# Side-chain replacements in an Fv directed at a CENP-V/GFA protein

A tryptophan on a β-strand, surrounded by hydrophobic, polar and charged neighbours, marked the site studied on the CENP-V/GFA domain-containing protein from the Telluria group. All structures and outcomes for the antibody Fv designs were computed, not measured.

Target sequence: MLKGSCLCGGVVYHADGKVRDASHCYCTMCQKGHGAGAGSYVNVGNAGLTYERGAELVTEFASSEAGRRGFCRVCGSTLYWRSTREPDNIAIALGTLEPEYDGPVQRELYTDTKPAWLPKA

Starting design: VH: QITLKESGPTLVKPTQTLTLTCTFSGFSLDDDFVEVSWIRQPPGKALEWLASINQEGHKSYNPSLKSRLTVTKDTSKNQVVLTMTNMDPVDTATYYCARLPFEFTIYWGQGTLVTVSS VL: DIQMTQSPSSLSTSVGDRVTITCRASQDLYKLLAWYQQKPGKAPKLLIYDASKLASGVASRFSGSGSGTDFTFTISSLQPEDVATYFCQQYVYLRLTFGQGTKLEIK

Predicted starting complex, target first:
Amino acid sequence: MLKGSCLCGGVVYHADGKVRDASHCYCTMCQKGHGAGAGSYVNVGNAGLTYERGAELVTEFASSEAGRRGFCRVCGSTLYWRSTREPDNIAIALGTLEPEYDGPVQRELYTDTKPAWLPKA
Amino acid sequence: QITLKESGPTLVKPTQTLTLTCTFSGFSLDDDFVEVSWIRQPPGKALEWLASINQEGHKSYNPSLKSRLTVTKDTSKNQVVLTMTNMDPVDTATYYCARLPFEFTIYWGQGTLVTVSS
Amino acid sequence: DIQMTQSPSSLSTSVGDRVTITCRASQDLYKLLAWYQQKPGKAPKLLIYDASKLASGVASRFSGSGSGTDFTFTISSLQPEDVATYFCQQYVYLRLTFGQGTKLEIK
């Protein structure tokens, strides 16, 4: 079971679904969406977060026809990405996990747009 | 449901340029994490990845074929177009378009056989 | 690029026999590997995903195992309709790579 919260603590969640994999995504949507060099996610099946607190603070941005990026409207923390076409999966932002995610990160996505200011491998 | 269909000529003469169109439904090329790929398979041989284009318009090409390939997209028509120059009989193959989902494996088109002969 | 090497390249065996095909990757895939069945003139059909998970509607005689760089695909009891080419495919990178394929025939 994974647990997490936003920066302000207003949103607290857990996820009971099975972890599938984790990734770093360097596409420009993820860079802009996180204000960072990448979006970092763990994919969890049997979709959905269970909110222990602050479900009403979660706002979704429709980044595309199918893409939904959830964030805390109070502090701006990005919490997850999901696709309306793949309702059984949610990609949880690794930085919101408590305790820190300690599993492997298997995938590096869209490395062609990895910013030059990030450390090289 | 997600579907993809390849269209274009089935017979091409050597040195000509091949243009194939992938028309799809059930998703948008502008959806997050969407990538459409072209993959070919010569008769009796392995699948070979040719090119891909993602939701941002970023293009990737098989290095051994890069000088001959161009991939473009038209989001308003739900289409991805592959152009391959200087066709040769060894390029005879079934050409597939495919969608790569973020979490799952490939959705394949039915494929179209392109024969290169005089 | 992640190279995928299958073994054997072809296999001829009898109905009811156990079939084993291996796939080796040049890099660690974790479990992000799929197995496909392809019959002549048809698009590939997904059988196994995430190394060991059976795709919807696929017969239970098909199975997969492995992680990291070494993966195995098994048909527990070969049926006549299983004559096809089988190949592995990685999805760690979106730049796809595939095994060379294993042509399976019946004696």
């Amino acid at each position: 079971m994974l647990k997490g919260s936003c920066l302000c603590g207003g949103v607290v969640y857990h996820a009971d679904g099975k972890v599938r994999d984790a990734s770093h995504c360097y596409c420009t949507m993820c860079q802009k969406g996180h204000g960072a060099g990448a979006g970092s996610y763990v994919n969890v099946g049997n979709a959905g977060l269970t909110y222990e607190r602050g479900a009403e603070l979660v706002t979704e941005f429709a980044s595309s026809e199918a893409g939904r990026r959830g964030f805390c409207r109070v502090c701006g923390s990005t919490l997850y990405w999901r696709s309306t076409r793949e309702p059984d999966n949610i990609a949880i932002a690794l930085g919101t996990l408590e305790p820190e995610y300690d599993g492997p990160v298997q995938r590096e996505l869209y490395t062609d747009t990895k910013p030059a200011w990030l450390p090289k491998a | 449901q997600i579907t993809l269909k390849e269209s274009g000529p089935t017979l091409v003469k050597p040195t000509q340029t091949l243009t194939l169109t992938c028309t799809f439904s059930g998703f948008s090329l502008d959806d997050d994490f969407v990538e459409v790929s072209w993959i070919r398979q010569p008769p009796g041989k392995a699948l070979e990845w040719l090119a891909s284009i993602n939701q941002e318009g970023h293009k990737s090409y098989n290095p051994s074929l890069k000088s001959r390939l161009t991939v473009t997209k038209d989001t308003s028509k739900n289409q991805v177009v592959l152009t391959m120059t200087n066709m040769d009989p060894v390029d005879t193959a079934t050409y597939y378009c495919a969608r790569l989902p973020f979490e799952f494996t490939i959705y394949w088109g039915q494929g179209t056989l392109v024969t290169v002969s005089s | 690029d992640i190279q995928m090497t299958q073994s054997p390249s072809s296999l001829s065996t009898s109905v009811g026999d156990r079939v084993t095909i291996t796939c080796r990757a040049s890099q660690d895939l974790y479990k992000l590997l799929a197995w496909y069945q392809q019959k002549p003139g048809k698009a590939p059909k997904l059988l196994i995903y995430d190394a060991s998970k059976l795709a919807s509607g696929v017969a239970s005689r098909f199975s997969g195992s492995g992680s990291g760089t070494d993966f195995t695909f098994t048909i527990s009891s070969l049926q006549p309709e299983d004559v096809a080419t089988y190949f592995c495919q990685q999805y760690v990178y979106l730049r796809l790579t595939f095994g060379q394929g294993t042509k399976l025939e019946i004696k």

Binder residues are labelled VH or VL, and unlabelled residues belong to the target. Numbering is sequential along each chain.

## 1. VL position 53

The first mutant carried K to T at VL position 53, where the lysine lay near K18. With this replacement, the binder was predicted to bind better, and it became the running best. The threonine hydrogen-bonded to K18, probably turning a repulsion between positive charges into a favourable contact.

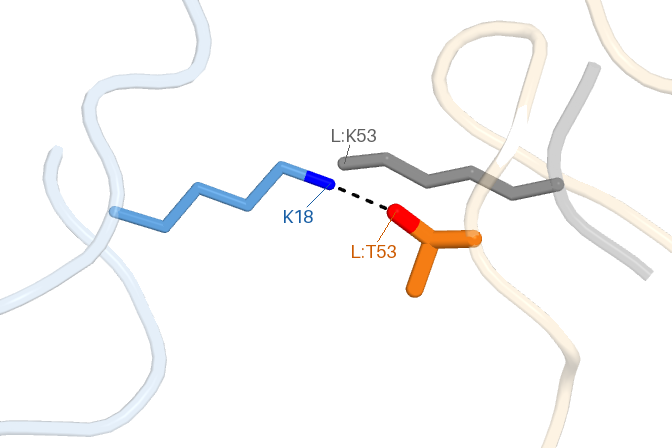
K to T at VL position 53 beside K18, with the old side chain gray, the new one orange and target residues blue. Throughout, dashed lines are the polar contacts of just the one model drawn; the text counts only contacts that most of the models share.

## 2. VH position 103

E to F at VH position 103 replaced a CDR-H3 glutamate that touched N89 and sat near the similarly charged E86. The modelled binder gripped the target better, and the replacement was kept. The phenylalanine lay against N43, W81, E86, N89, I90 and A91, and its backbone hydrogen-bonded to R20. The ring probably filled a partly hydrophobic pocket while relieving charge repulsion.

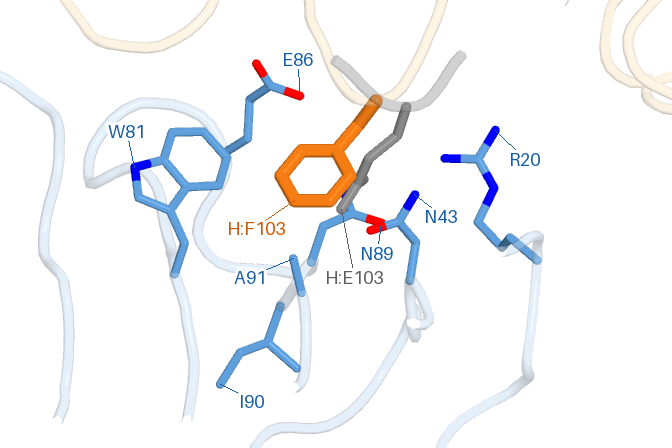
E to F at VH position 103, with R20, N43, W81, E86, N89, I90 and A91.

## 3. VH position 104

F to R at VH position 104 removed a ring that rested on R20. The predicted grip loosened, so phenylalanine stayed. The arginine touched E86 instead, without forming a salt bridge. An aromatic face probably suited the positive R20 better than another cation did.

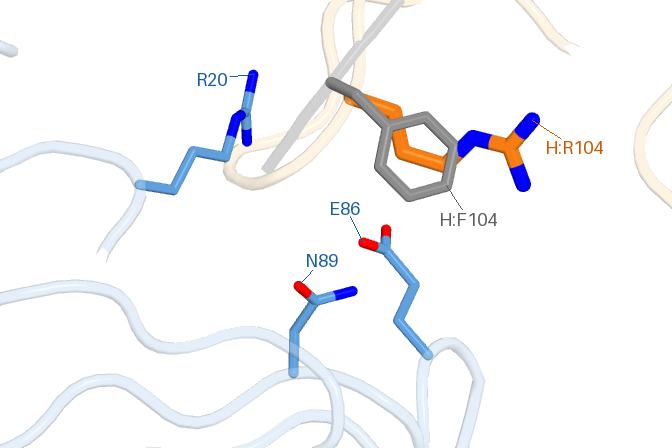
F to R at VH position 104, with R20, E86 and N89.

## 4. VL position 92

V to L at VL position 92 enlarged a residue that only grazed Q106 through L109. Predicted binding was neither tighter nor looser, and the running best stood. The leucine reached Q106 and R107, but contact with these polar residues apparently added little.

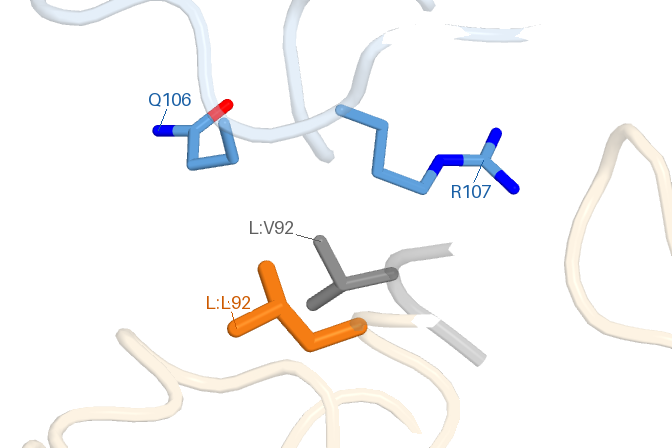
V to L at VL position 92, with Q106 and R107.

## 5. VH position 32

D to S at VH position 32 shortened a CDR-H1 residue that formed a salt bridge with R69, hydrogen-bonded to S63, S64 and W81, and touched M29. The mutant was predicted to bind far worse and was dropped. Serine retained only the backbone bond to S64 and contact with W81. Short and uncharged, it probably could not sustain the carboxylate's network.

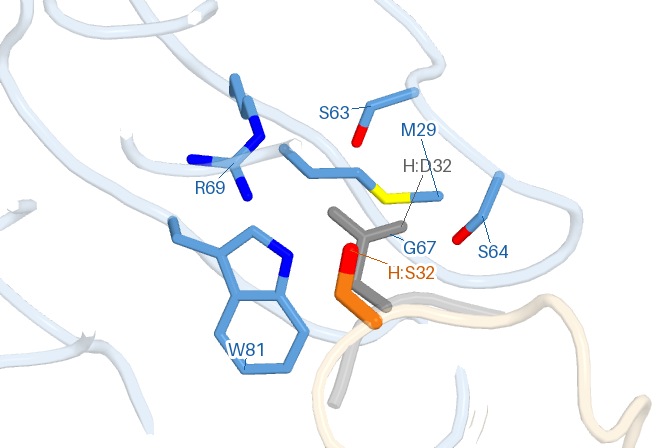
D to S at VH position 32, with M29, S63, S64, R69 and W81.

## 6. VL positions 30, 92 and 93

This mutant combined Y to W at position 30, V to L at position 92 and Y to T at position 93, all in VL. VL Y30 rested on Q106, while VL V92 brushed Q106 through L109 and VL Y93 brushed E108. The modelled binder gripped about the same, and the set was not kept. VL W30 and VL L92 both touched Q106, and VL T93 made no lasting contact, suggesting little net change at this edge.

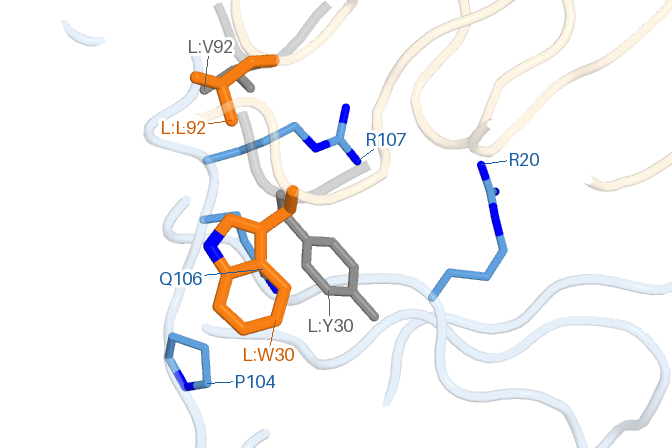
Y to W at VL position 30 and V to L at VL position 92, with R20, P104, Q106 and R107.

## 7. VL position 30

Y to W at VL position 30 was next made alone, enlarging the ring that lay on Q106. The predicted grip neither tightened nor loosened, so tyrosine stayed. Tryptophan also reached P104, but polar contacts elsewhere were lost, including the salt bridge from VH D31 to R85. Either ring seemed adequate here.

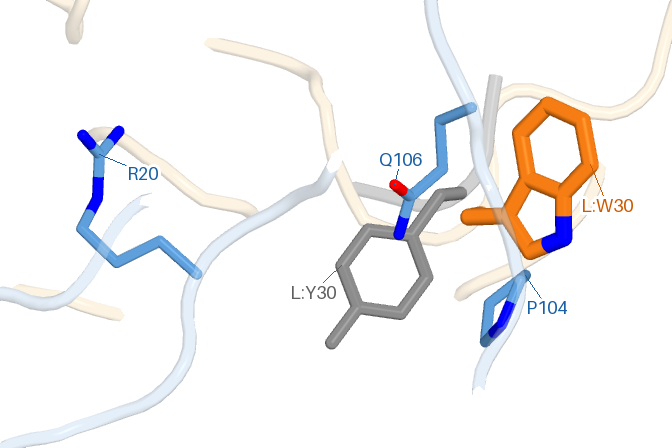
Y to W at VL position 30, with R20, P104 and Q106.

## 8. VH position 31

D to Y at VH position 31 replaced an aspartate that paired with R85 and hydrogen-bonded to S64 and the backbone of E65 and A66, despite the nearby charge of E65. The result was a far looser predicted binder, which was dropped. Tyrosine made only a backbone bond to S64 and contact with E65. Losing the polar bonds probably outweighed any relief from repulsion.

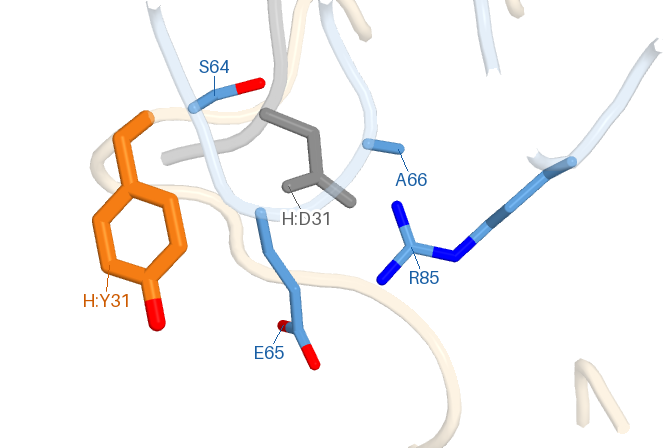
D to Y at VH position 31, with S64, E65, A66 and R85.

## 9. VH position 56

E to L at VH position 56 removed a CDR-H2 glutamate that touched C27 and hydrogen-bonded to T28 and the backbone of T28 and M29. The mutant was predicted to bind worse, so glutamate stayed. Leucine lay against C27 and Y110 without those bonds. The carboxylate had probably capped the start of the short target helix, which a hydrocarbon side chain cannot do.

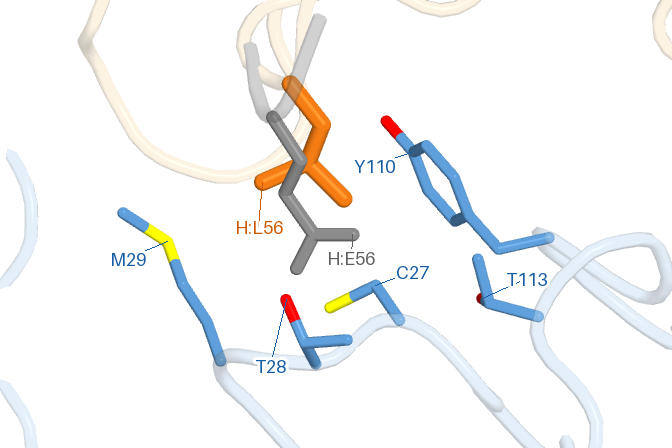
E to L at VH position 56, with C27, T28, M29 and Y110.

## 10. VH position 55 and VL positions 52 and 92

Q to W at VH position 55 was combined with S to D at VL position 52 and V to L at VL position 92. The glutamine hydrogen-bonded to Y110, the serine had no stable contact, and the valine skimmed Q106 through L109. The modelled binder gripped better, and all three were carried forward. VH W55 lay against C27 and Y110, VL D52 just reached K18, and VL L92 touched Q106. VH E35 also gained a hydrogen bond to Y110. Added packing or charge attraction could have contributed, but no single replacement could be credited.

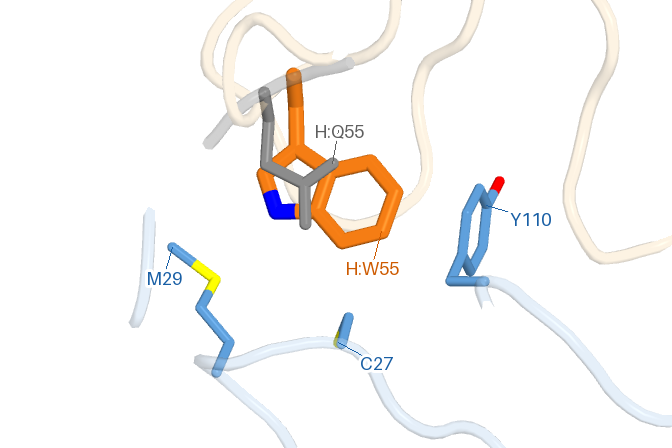
Q to W at VH position 55, with C27, M29 and Y110.

## 11. VH position 55

W to Q at VH position 55 took back the ring that touched C27 and Y110. The predicted grip was essentially unchanged, and the running best kept tryptophan. Glutamine still contacted Y110, so the ring appeared dispensable. Because VL L92 alone had been neutral, the preceding gain may have involved VL D52, although that replacement was never tested separately.

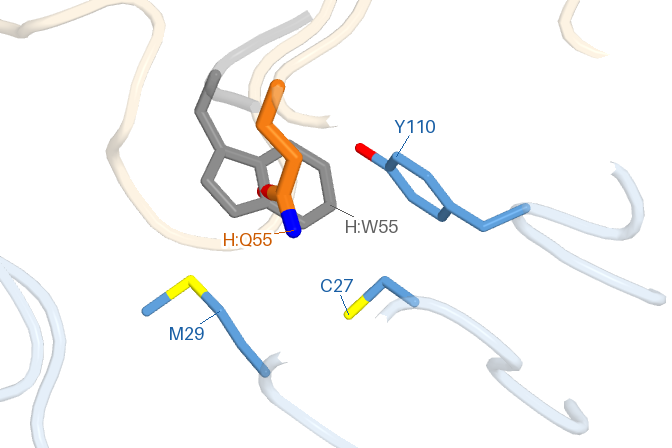
W to Q at VH position 55, with C27, M29 and Y110.

## 12. VH position 32

D to M at VH position 32 exchanged the aspartate bonded to S63, S64, R69 and W81 for a flexible, nonpolar residue. This made a far looser predicted binder than the running best, and it was discarded. Methionine touched M29, C30, R69 and W81, but packing apparently could not substitute for the hydrogen bonds and salt bridge.

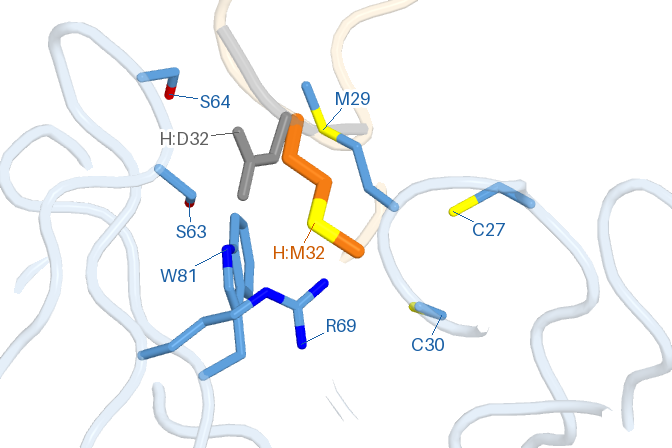
D to M at VH position 32, with M29, C30, S63, S64, R69 and W81.

## 13. VH position 101

P to T at VH position 101 replaced a CDR-H3 proline that scarcely reached E86. The mutant was predicted to bind better and became the running best. The threonine rested on E86 and hydrogen-bonded to it. VH T105 also gained a bond to E86, while VH R99 lost its salt bridge there. The new bonds probably more than repaid that loss.

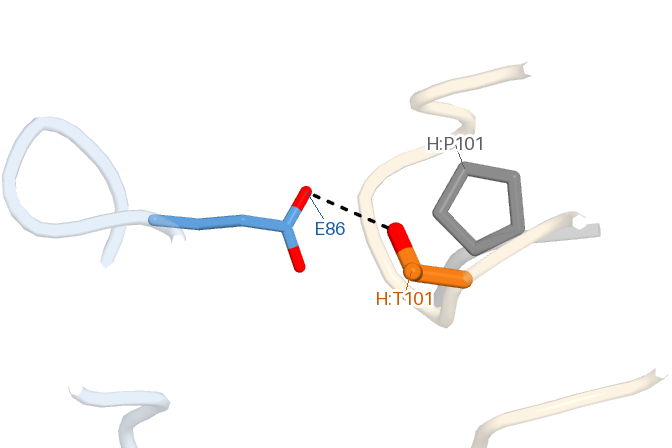
P to T at VH position 101, with E86.

## 14. VH position 32

D to H at VH position 32 put a polar ring in place of the aspartate linking S63, S64, R69 and W81. The modelled binder gripped far worse, so aspartate stayed. Histidine touched C27 and M29, kept the backbone bond to S64 and hydrogen-bonded to R69. The salt bridge and remaining side-chain bonds disappeared, suggesting that polarity without a compact negative charge was insufficient.

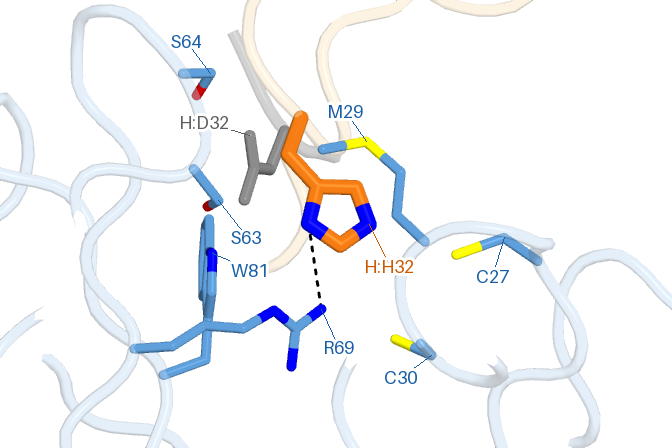
D to H at VH position 32, with C27, M29, S63, S64, R69 and W81.

## The best design and the target's preferences

Mutant 13 was the overall best, with far better predicted binding than the start. It carried VH W55, VH T101, VH F103, VL D52, VL T53 and VL L92. In its confidently modelled interface, VL D52 formed a salt bridge with K18.

Final design: VH: QITLKESGPTLVKPTQTLTLTCTFSGFSLDDDFVEVSWIRQPPGKALEWLASINWEGHKSYNPSLKSRLTVTKDTSKNQVVLTMTNMDPVDTATYYCARLTFFFTIYWGQGTLVTVSS VL: DIQMTQSPSSLSTSVGDRVTITCRASQDLYKLLAWYQQKPGKAPKLLIYDADTLASGVASRFSGSGSGTDFTFTISSLQPEDVATYFCQQYLYLRLTFGQGTKLEIK

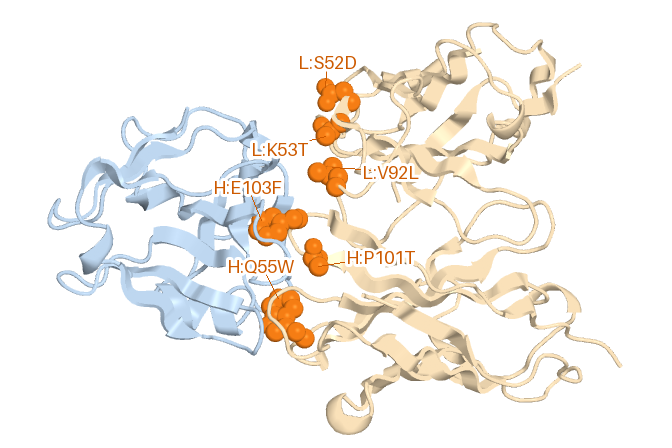
The final complex, with the target pale blue, the binder pale orange and side chains that differ from the start as orange spheres.

The predictions most strongly favoured retaining aspartates at VH positions 31 and 32, which engaged the S63 to A66 loop, R69 and R85. They also favoured glutamate at VH position 56 against the helix start, phenylalanine at VH position 103 beside W81 and at VH position 104 near R20, and threonines at VH position 101 and VL position 53 to hydrogen-bond with E86 and K18, respectively. Extra bulk alone at VH position 55 or VL positions 30 and 92 made little difference. The predictions disfavoured like charges beside K18, R20 or E86, and any exchange of a well-bonded carboxylate for packing alone.